# Reshaping a nanobody against a Lactobacillales excisionase

The starting design is a 120-residue nanobody that sits against an excisionase from Lactobacillales, using its CDR2 and CDR3 loops and one face of its framework.

Target sequence: MSKENEAEWVNKDGLIQRFEGLNRNTLNALLMEMRNNTEFHEYVINPTQRLVWINVEGFLKFLKWKAHERGY

Starting nanobody: QWQLVESGGGLVQAGGSLRLSCTASGFTVSDYNMAWYRQTAGNEREWVAFITRLGLTPYAKSVKGRFTISRDNAKNTVYLQMNSLKPEDTAVYYCATVQTDGYGGNDYHWGQGTPVTVSS

The predicted pose of the binder on its target:
């Protein structure tokens, strides 16, 4: 199985579609946190100035990490 | 002085394969995000493939499953293996470092480009 089939990257709209209730302002704040975190920053890339590409598994790991950090 | 030199471009029949190389001097490729772009006349450069410092390799949808980016740190070289080539893949291919400035802007260091022509 190729690495591409095991890793999924989507744009912002792709994440918003997957997570009901996630809006763009909230997503932008979460992505900024990911960019500033040494463990998670490689899961958000900008191949061009207009394109943000997000690793879906990395985003989920980040959300789980945030929930654990807050004691939830 | 930082340089990126692309090679391996040429003329190939549709359905064929090519391997592009991008050799860096003046810096170590594994210290930077690296990517391939392509450009046709009259158009902006189109992102093709990306390799992060830690080795994650996202692809543009138009090439996913057909192209593979990789790097050989011993040769300070990034590769683009292009399989199942289509006439739509005809372009000048550029290698670049990609640095994001923390506000969503990008800073690039470009190679000179290597032309690829895919005939039908």

Binder W47, F50, L56 and P58 cover a hydrophobic patch formed by target W9, Y43, I45, P47, L51 and W53. Binder T52 and the backbone of R53 and L54 hydrogen-bond to target E42. Binder Y37, N106 and Y108 bond to the target backbone at N46 and P47, while binder E44 forms a salt bridge with target R50.

Numbering is sequential along each chain and follows no antibody scheme. Residues are the binder's unless marked as the target's. All structures and binding changes here are computed predictions, with nothing measured in a laboratory. Each variant is built on and compared with the template, the best design so far.

## Y59→L

Y59 in CDR2 only grazes target W53. What happens when leucine replaces it?

Result: The predicted effect is neutral, and the template stays. L59 grazes the same tryptophan, suggesting that the aromatic ring adds little here.

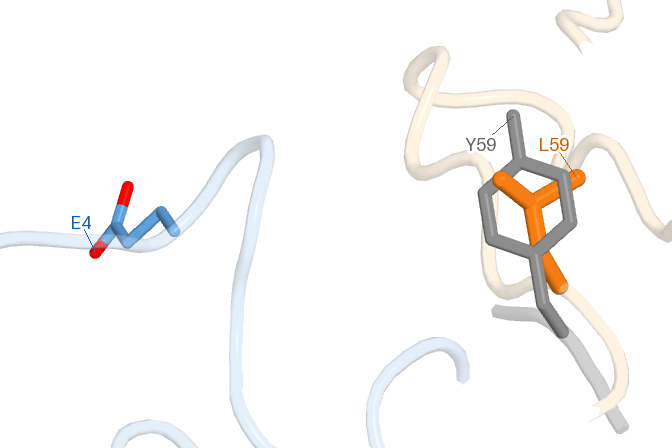
Y59→L near target E4, with the old side chain gray, the new one orange and the target blue. In every panel, a dashed line is a polar contact in that particular model; some don't hold up in repeat predictions, and the text doesn't count them.

## T57→D

T57 in CDR2 has no lasting contact with the target. How does a negatively charged aspartate fare there?

Result: The variant is predicted to bind more weakly and is dropped. D57 has no steady partner either, so the contacts do not explain the loss.

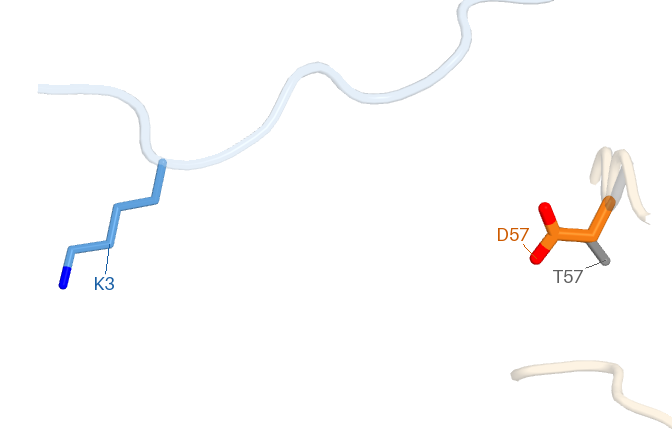
T57→D with target K3.

## N106→W

N106 in CDR3 hydrogen-bonds to the backbone of target N46. What does tryptophan do in its place?

Result: The predicted loss is large, and asparagine stays. The nanobody can no longer be placed reliably on the target. The bulky ring may not fit against this target loop.

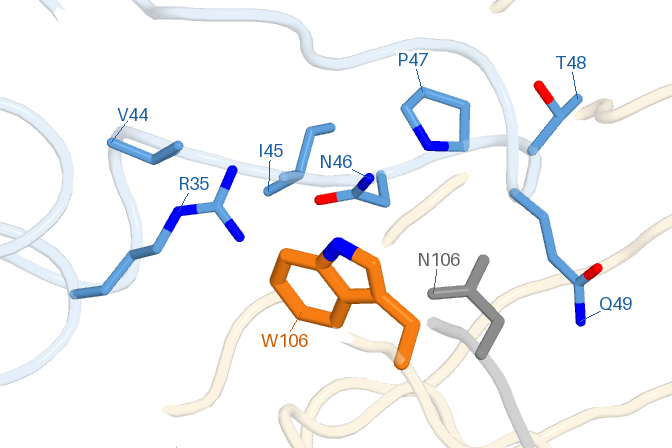
N106→W with target R35 and the stretch from V44 to Q49.

## G104→P

G104 in CDR3 brushes target Q49. How does the interface respond to proline?

Result: The modelled interface deteriorates, so glycine is retained. The variant's position on the target is uncertain. Proline restricts the backbone and removes its amide hydrogen, and either change could disturb the loop.

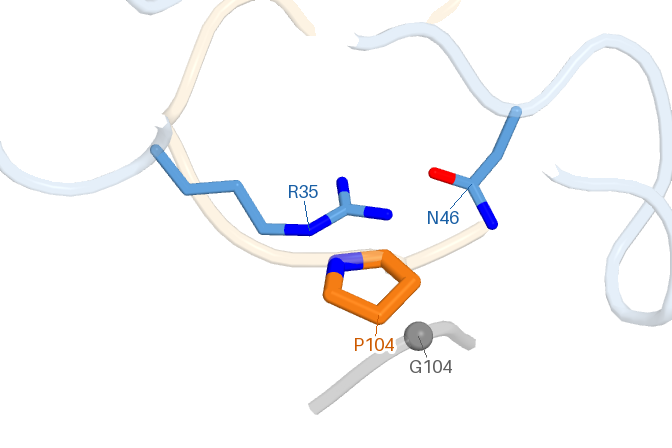
G104→P with target R35 and N46.

## F50→Y/L54→Q/L56→Q/G104→A

In CDR2, F50 rests on target I45 and P47, L54 meets target E42 through packing and a backbone hydrogen bond, and L56 lies against target W9, E42 and Y43. G104 in CDR3 skims target Q49. What if the CDR2 residues become more polar and the glycine becomes alanine?

Result: The predicted effect is strongly negative, and none of these substitutions is kept. No dependable binding arrangement emerges. Burying polar groups against the hydrophobic patch is plausibly costly, but no single substitution can be blamed.

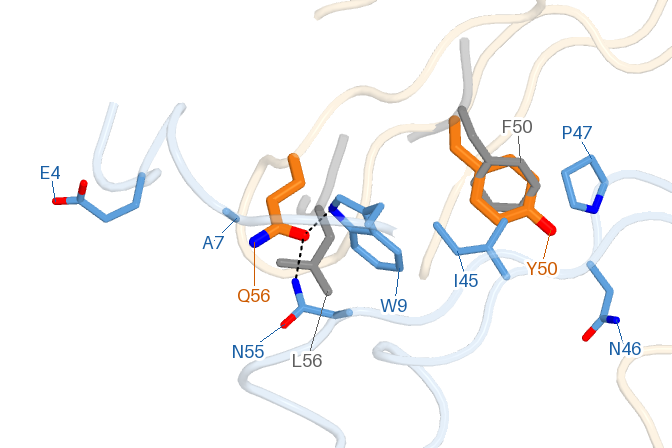
L56→Q and F50→Y with target residues including W9, I45 and P47.

## T52→N/Y59→L/G102→A/G105→N

In CDR2, T52 lies against target E42 and hydrogen-bonds to it, while Y59 grazes target W53. In CDR3, G102 has no steady contact and G105 just reaches target Q49. What comes of changing all four?

Result: A predicted gain makes this variant the template. N52 still lies against target E42 but bonds to its backbone. The A102 backbone bonds to target R35, N105 bonds to target Q49, and L59 remains peripheral.

Nearby, R53, L54 and Y103 settle against target E42, Y43 and M32, respectively, while target E42 loses its bond to the L54 backbone and its packing with L56. Firmer CDR3 anchoring may contribute, though this variant cannot apportion the credit.

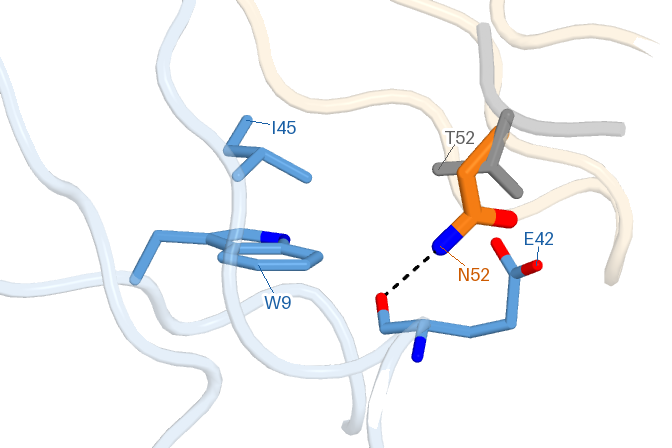
T52→N with target W9, E42 and I45.

## D101→E

D101 in CDR3 makes glancing contact with target R35. What follows if glutamate carries the same charge on a longer side chain?

Result: Binding is predicted to weaken, and aspartate stays. E101 finds no steady partner, and a hydrogen bond from the G104 backbone to target Q49 disappears. Position 101 may act indirectly, by shaping the loop.

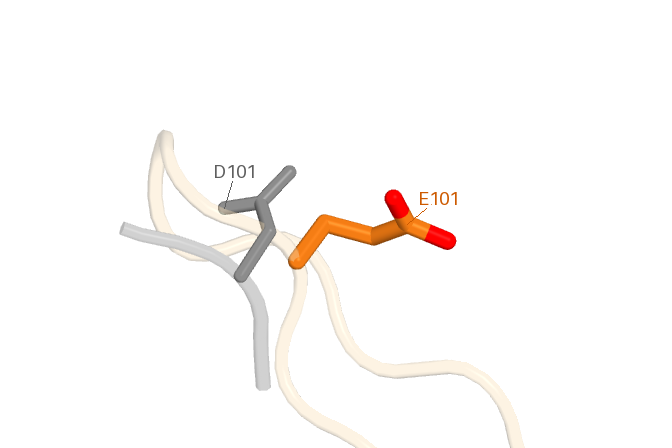
D101→E, with no target residue close enough to be drawn.

## R53→L

R53 in CDR2 hydrogen-bonds to target H41 and engages target E42 through a salt bridge, packing and a backbone hydrogen bond. How does leucine compare?

Result: This substitution brings a predicted loss and is set aside. L53 preserves the packing and backbone bond, but the salt bridge and the bond to target H41 are gone. Arginine's charged tip probably matters beside this acidic site.

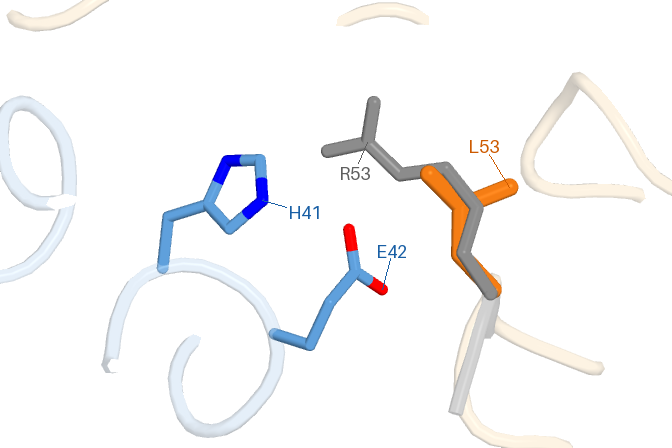
R53→L with target H41 and E42.

## D101→Y

D101 has only its light contact with target R35. What about an uncharged, aromatic tyrosine at this CDR3 position?

Result: The predicted effect is negative, leaving the template unchanged. Y101 hardly reaches target R35, and both G104 and N105 lose their hydrogen bonds to target Q49. As with glutamate, a larger residue seems to unsettle the loop further along.

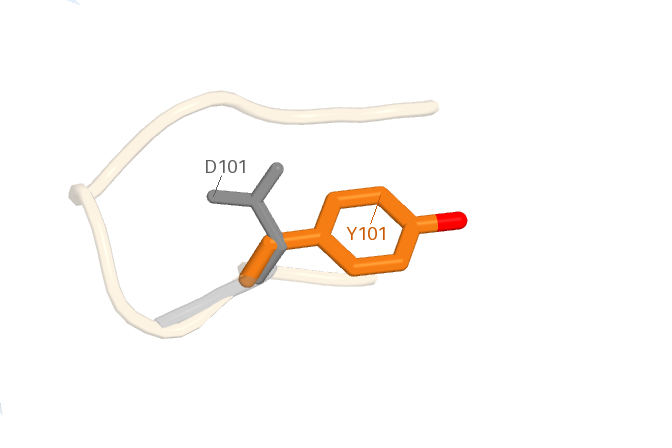
D101→Y, with no target residue near enough to show.

## N105→G

N105 in CDR3 hydrogen-bonds to target Q49. What happens if it alone returns to the original glycine?

Result: The modelled interface deteriorates, so N105 is kept. G105 merely brushes target Q49, and the G104 backbone loses its bond to that residue too. This isolates a contribution from asparagine, which probably both supplies a bond and steadies its neighbour.

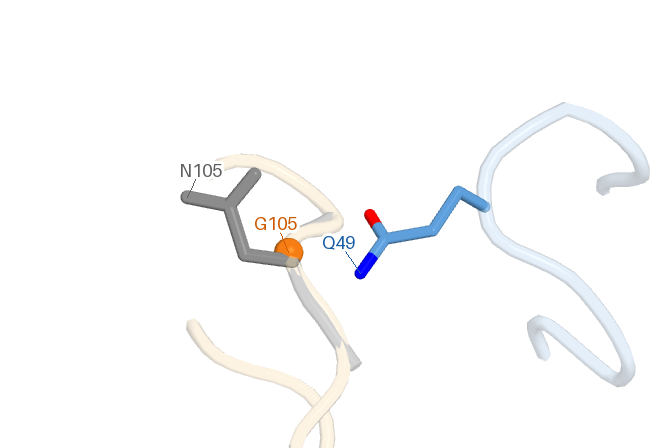
N105→G with target Q49.

## A102→D

The backbone of A102 in CDR3 hydrogen-bonds to target R35. How does an aspartate fare near that arginine?

Result: The variant is predicted to bind more weakly, and alanine remains. D102 only skims target M32, R35 and N36, without the backbone bond. The bonds from R53 to target H41 and from Y108 to target P47 also vanish. No salt bridge forms despite the opposite charges, and the larger side chain may nudge the nanobody out of position.

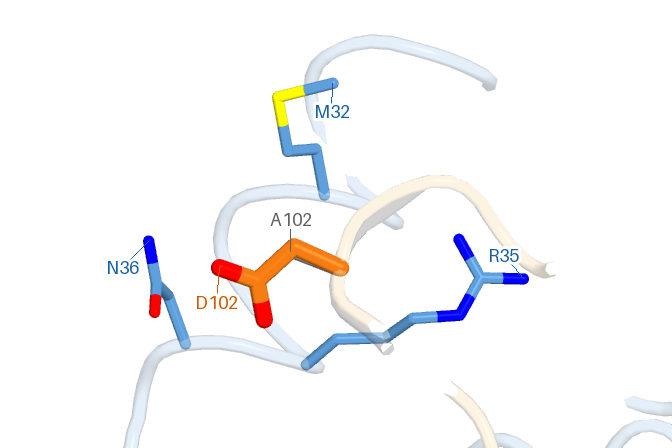
A102→D with target M32, R35 and N36.

## N106→T

N106 in CDR3 bonds to the backbone of target N46, and its own backbone bonds to target Q49. What does threonine change?

Result: The modelled interface improves, and this variant becomes the template. T106 keeps only the backbone bond to target Q49, so its contacts do not explain the gain. A compact, branched side chain may suit the loop's shape.

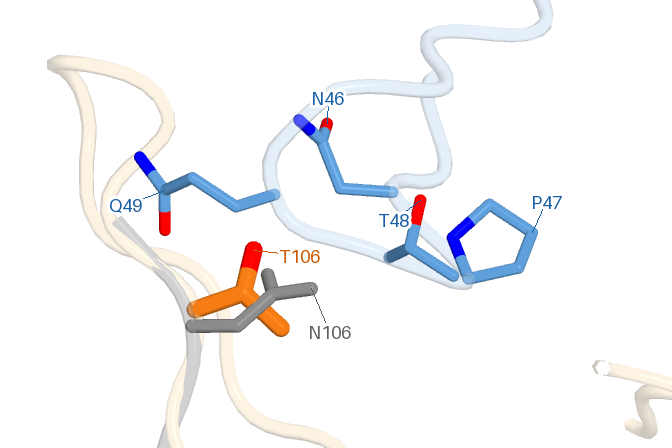
N106→T with target N46, P47, T48 and Q49.

## T106→L

T106 holds target Q49 through a backbone hydrogen bond. What if a larger, hydrophobic leucine takes this CDR3 position?

Result: There is a predicted loss, and threonine stays. L106 presses against target N46, T48 and Q49 but lacks the backbone bond. A102, G104 and N105 lose their bonds to target R35, N46 and Q49, respectively. Together with the tryptophan variant, this suggests that bulk here displaces CDR3.

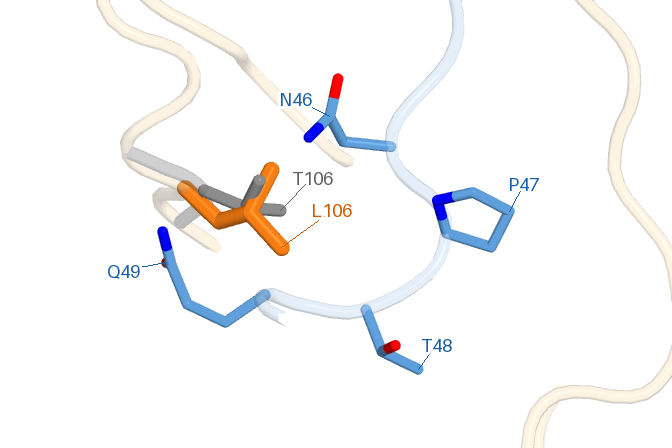
T106→L with the target loop from N46 to Q49.

## N33→Q

N33 in CDR1 only just reaches target E42. What is the effect of glutamine, which is one methylene longer?

Result: The variant is predicted to bind more tightly and takes over as the template. Q33 hydrogen-bonds to target E42, probably because the extra length brings its amide within range.

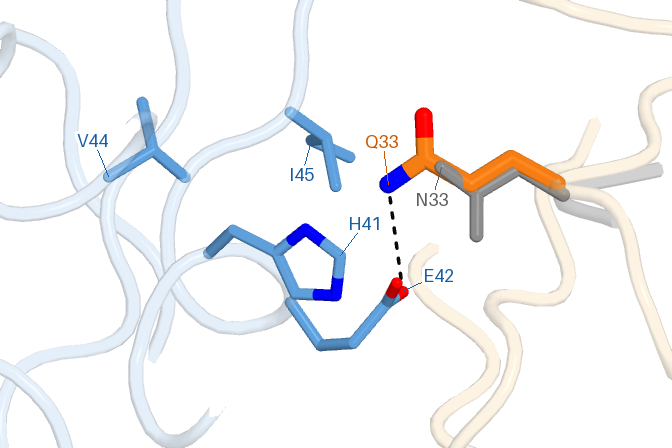
N33→Q with target H41, E42, V44 and I45.

## N52→H/R53→G/L59→Y/Y108→L

In CDR2, N52 bonds to the backbone of target E42, R53 engages target H41 and E42, and L59 grazes target W53. Y108 in CDR3 bonds to the backbone of target P47. How does the design respond when all four change?

Result: The modelled interface deteriorates sharply, and the template stands. The nanobody's placement is too uncertain to assign contacts. Removing several hydrogen-bonding side chains is a likely cause, consistent with R53→L, but their separate effects are unknown.

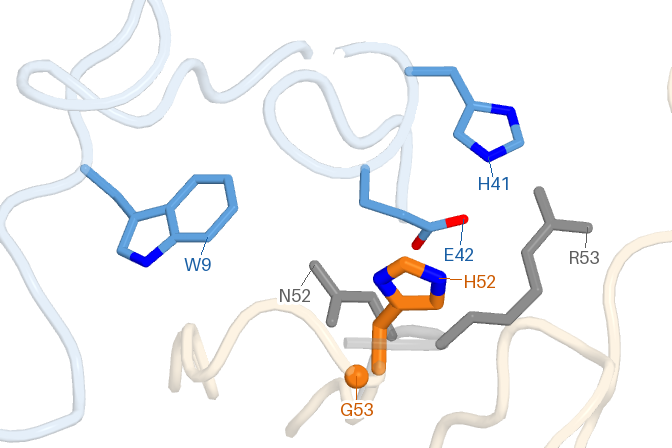
N52→H and R53→G, laid onto the template's pose, with target W9, H41 and E42.

## T57→S

T57 in CDR2 still has no steady partner on the target. What does trimming it to serine do?

Result: Predicted binding is essentially unchanged, and threonine is retained. S57 makes marginal contact with target N5. Threonine's methyl group appears to matter little.

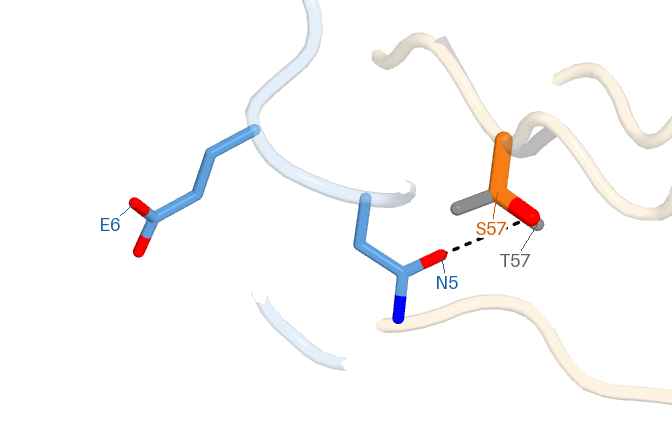
T57→S with target N5 and E6.

## The final design: N33→Q/T52→N/Y59→L/G102→A/G105→N/N106→T

The best design overall is the template established by N33→Q. It shows a large predicted gain over the start, and its interface is modelled with confidence.

Final nanobody: QWQLVESGGGLVQAGGSLRLSCTASGFTVSDYQMAWYRQTAGNEREWVAFINRLGLTPLAKSVKGRFTISRDNAKNTVYLQMNSLKPEDTAVYYCATVQTDAYGNTDYHWGQGTPVTVSS

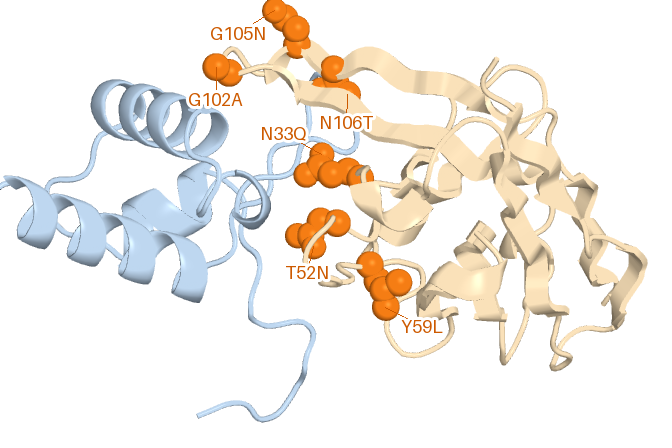
The whole final complex, with the target pale blue, the binder pale orange and side chains that differ from the start as orange spheres.

## What does this target want from a binder?

The predictions favor a hydrophobic centre with polar anchors around it. W47, F50, L56 and P58 cover target W9, Y43, I45, P47, L51 and W53, while the tyrosines at 37 and 108 bond to the backbone of target P47. These roles rest mainly on modelled contacts, since none of these positions is varied alone.

Around target E42, the favored side chains are hydrogen-bond donors with enough reach: glutamine at 33 and positively charged arginine at 53. N52 joins them, although its own contribution is not isolated.

In CDR3, the predictions favor aspartate at 101, alanine at 102, glycine at 104, asparagine at 105 and compact threonine at 106. This combination supports hydrogen bonds to target R35 and Q49, several of them through the binder's backbone.

The changes to avoid are bulk at 106, larger residues at 101, aspartate at 57 or 102, proline at 104, and loss of the R53 or N105 side chain. Making the hydrophobic centre more polar also looks risky. Serine at 57, and either tyrosine or leucine at 59, make little predicted difference.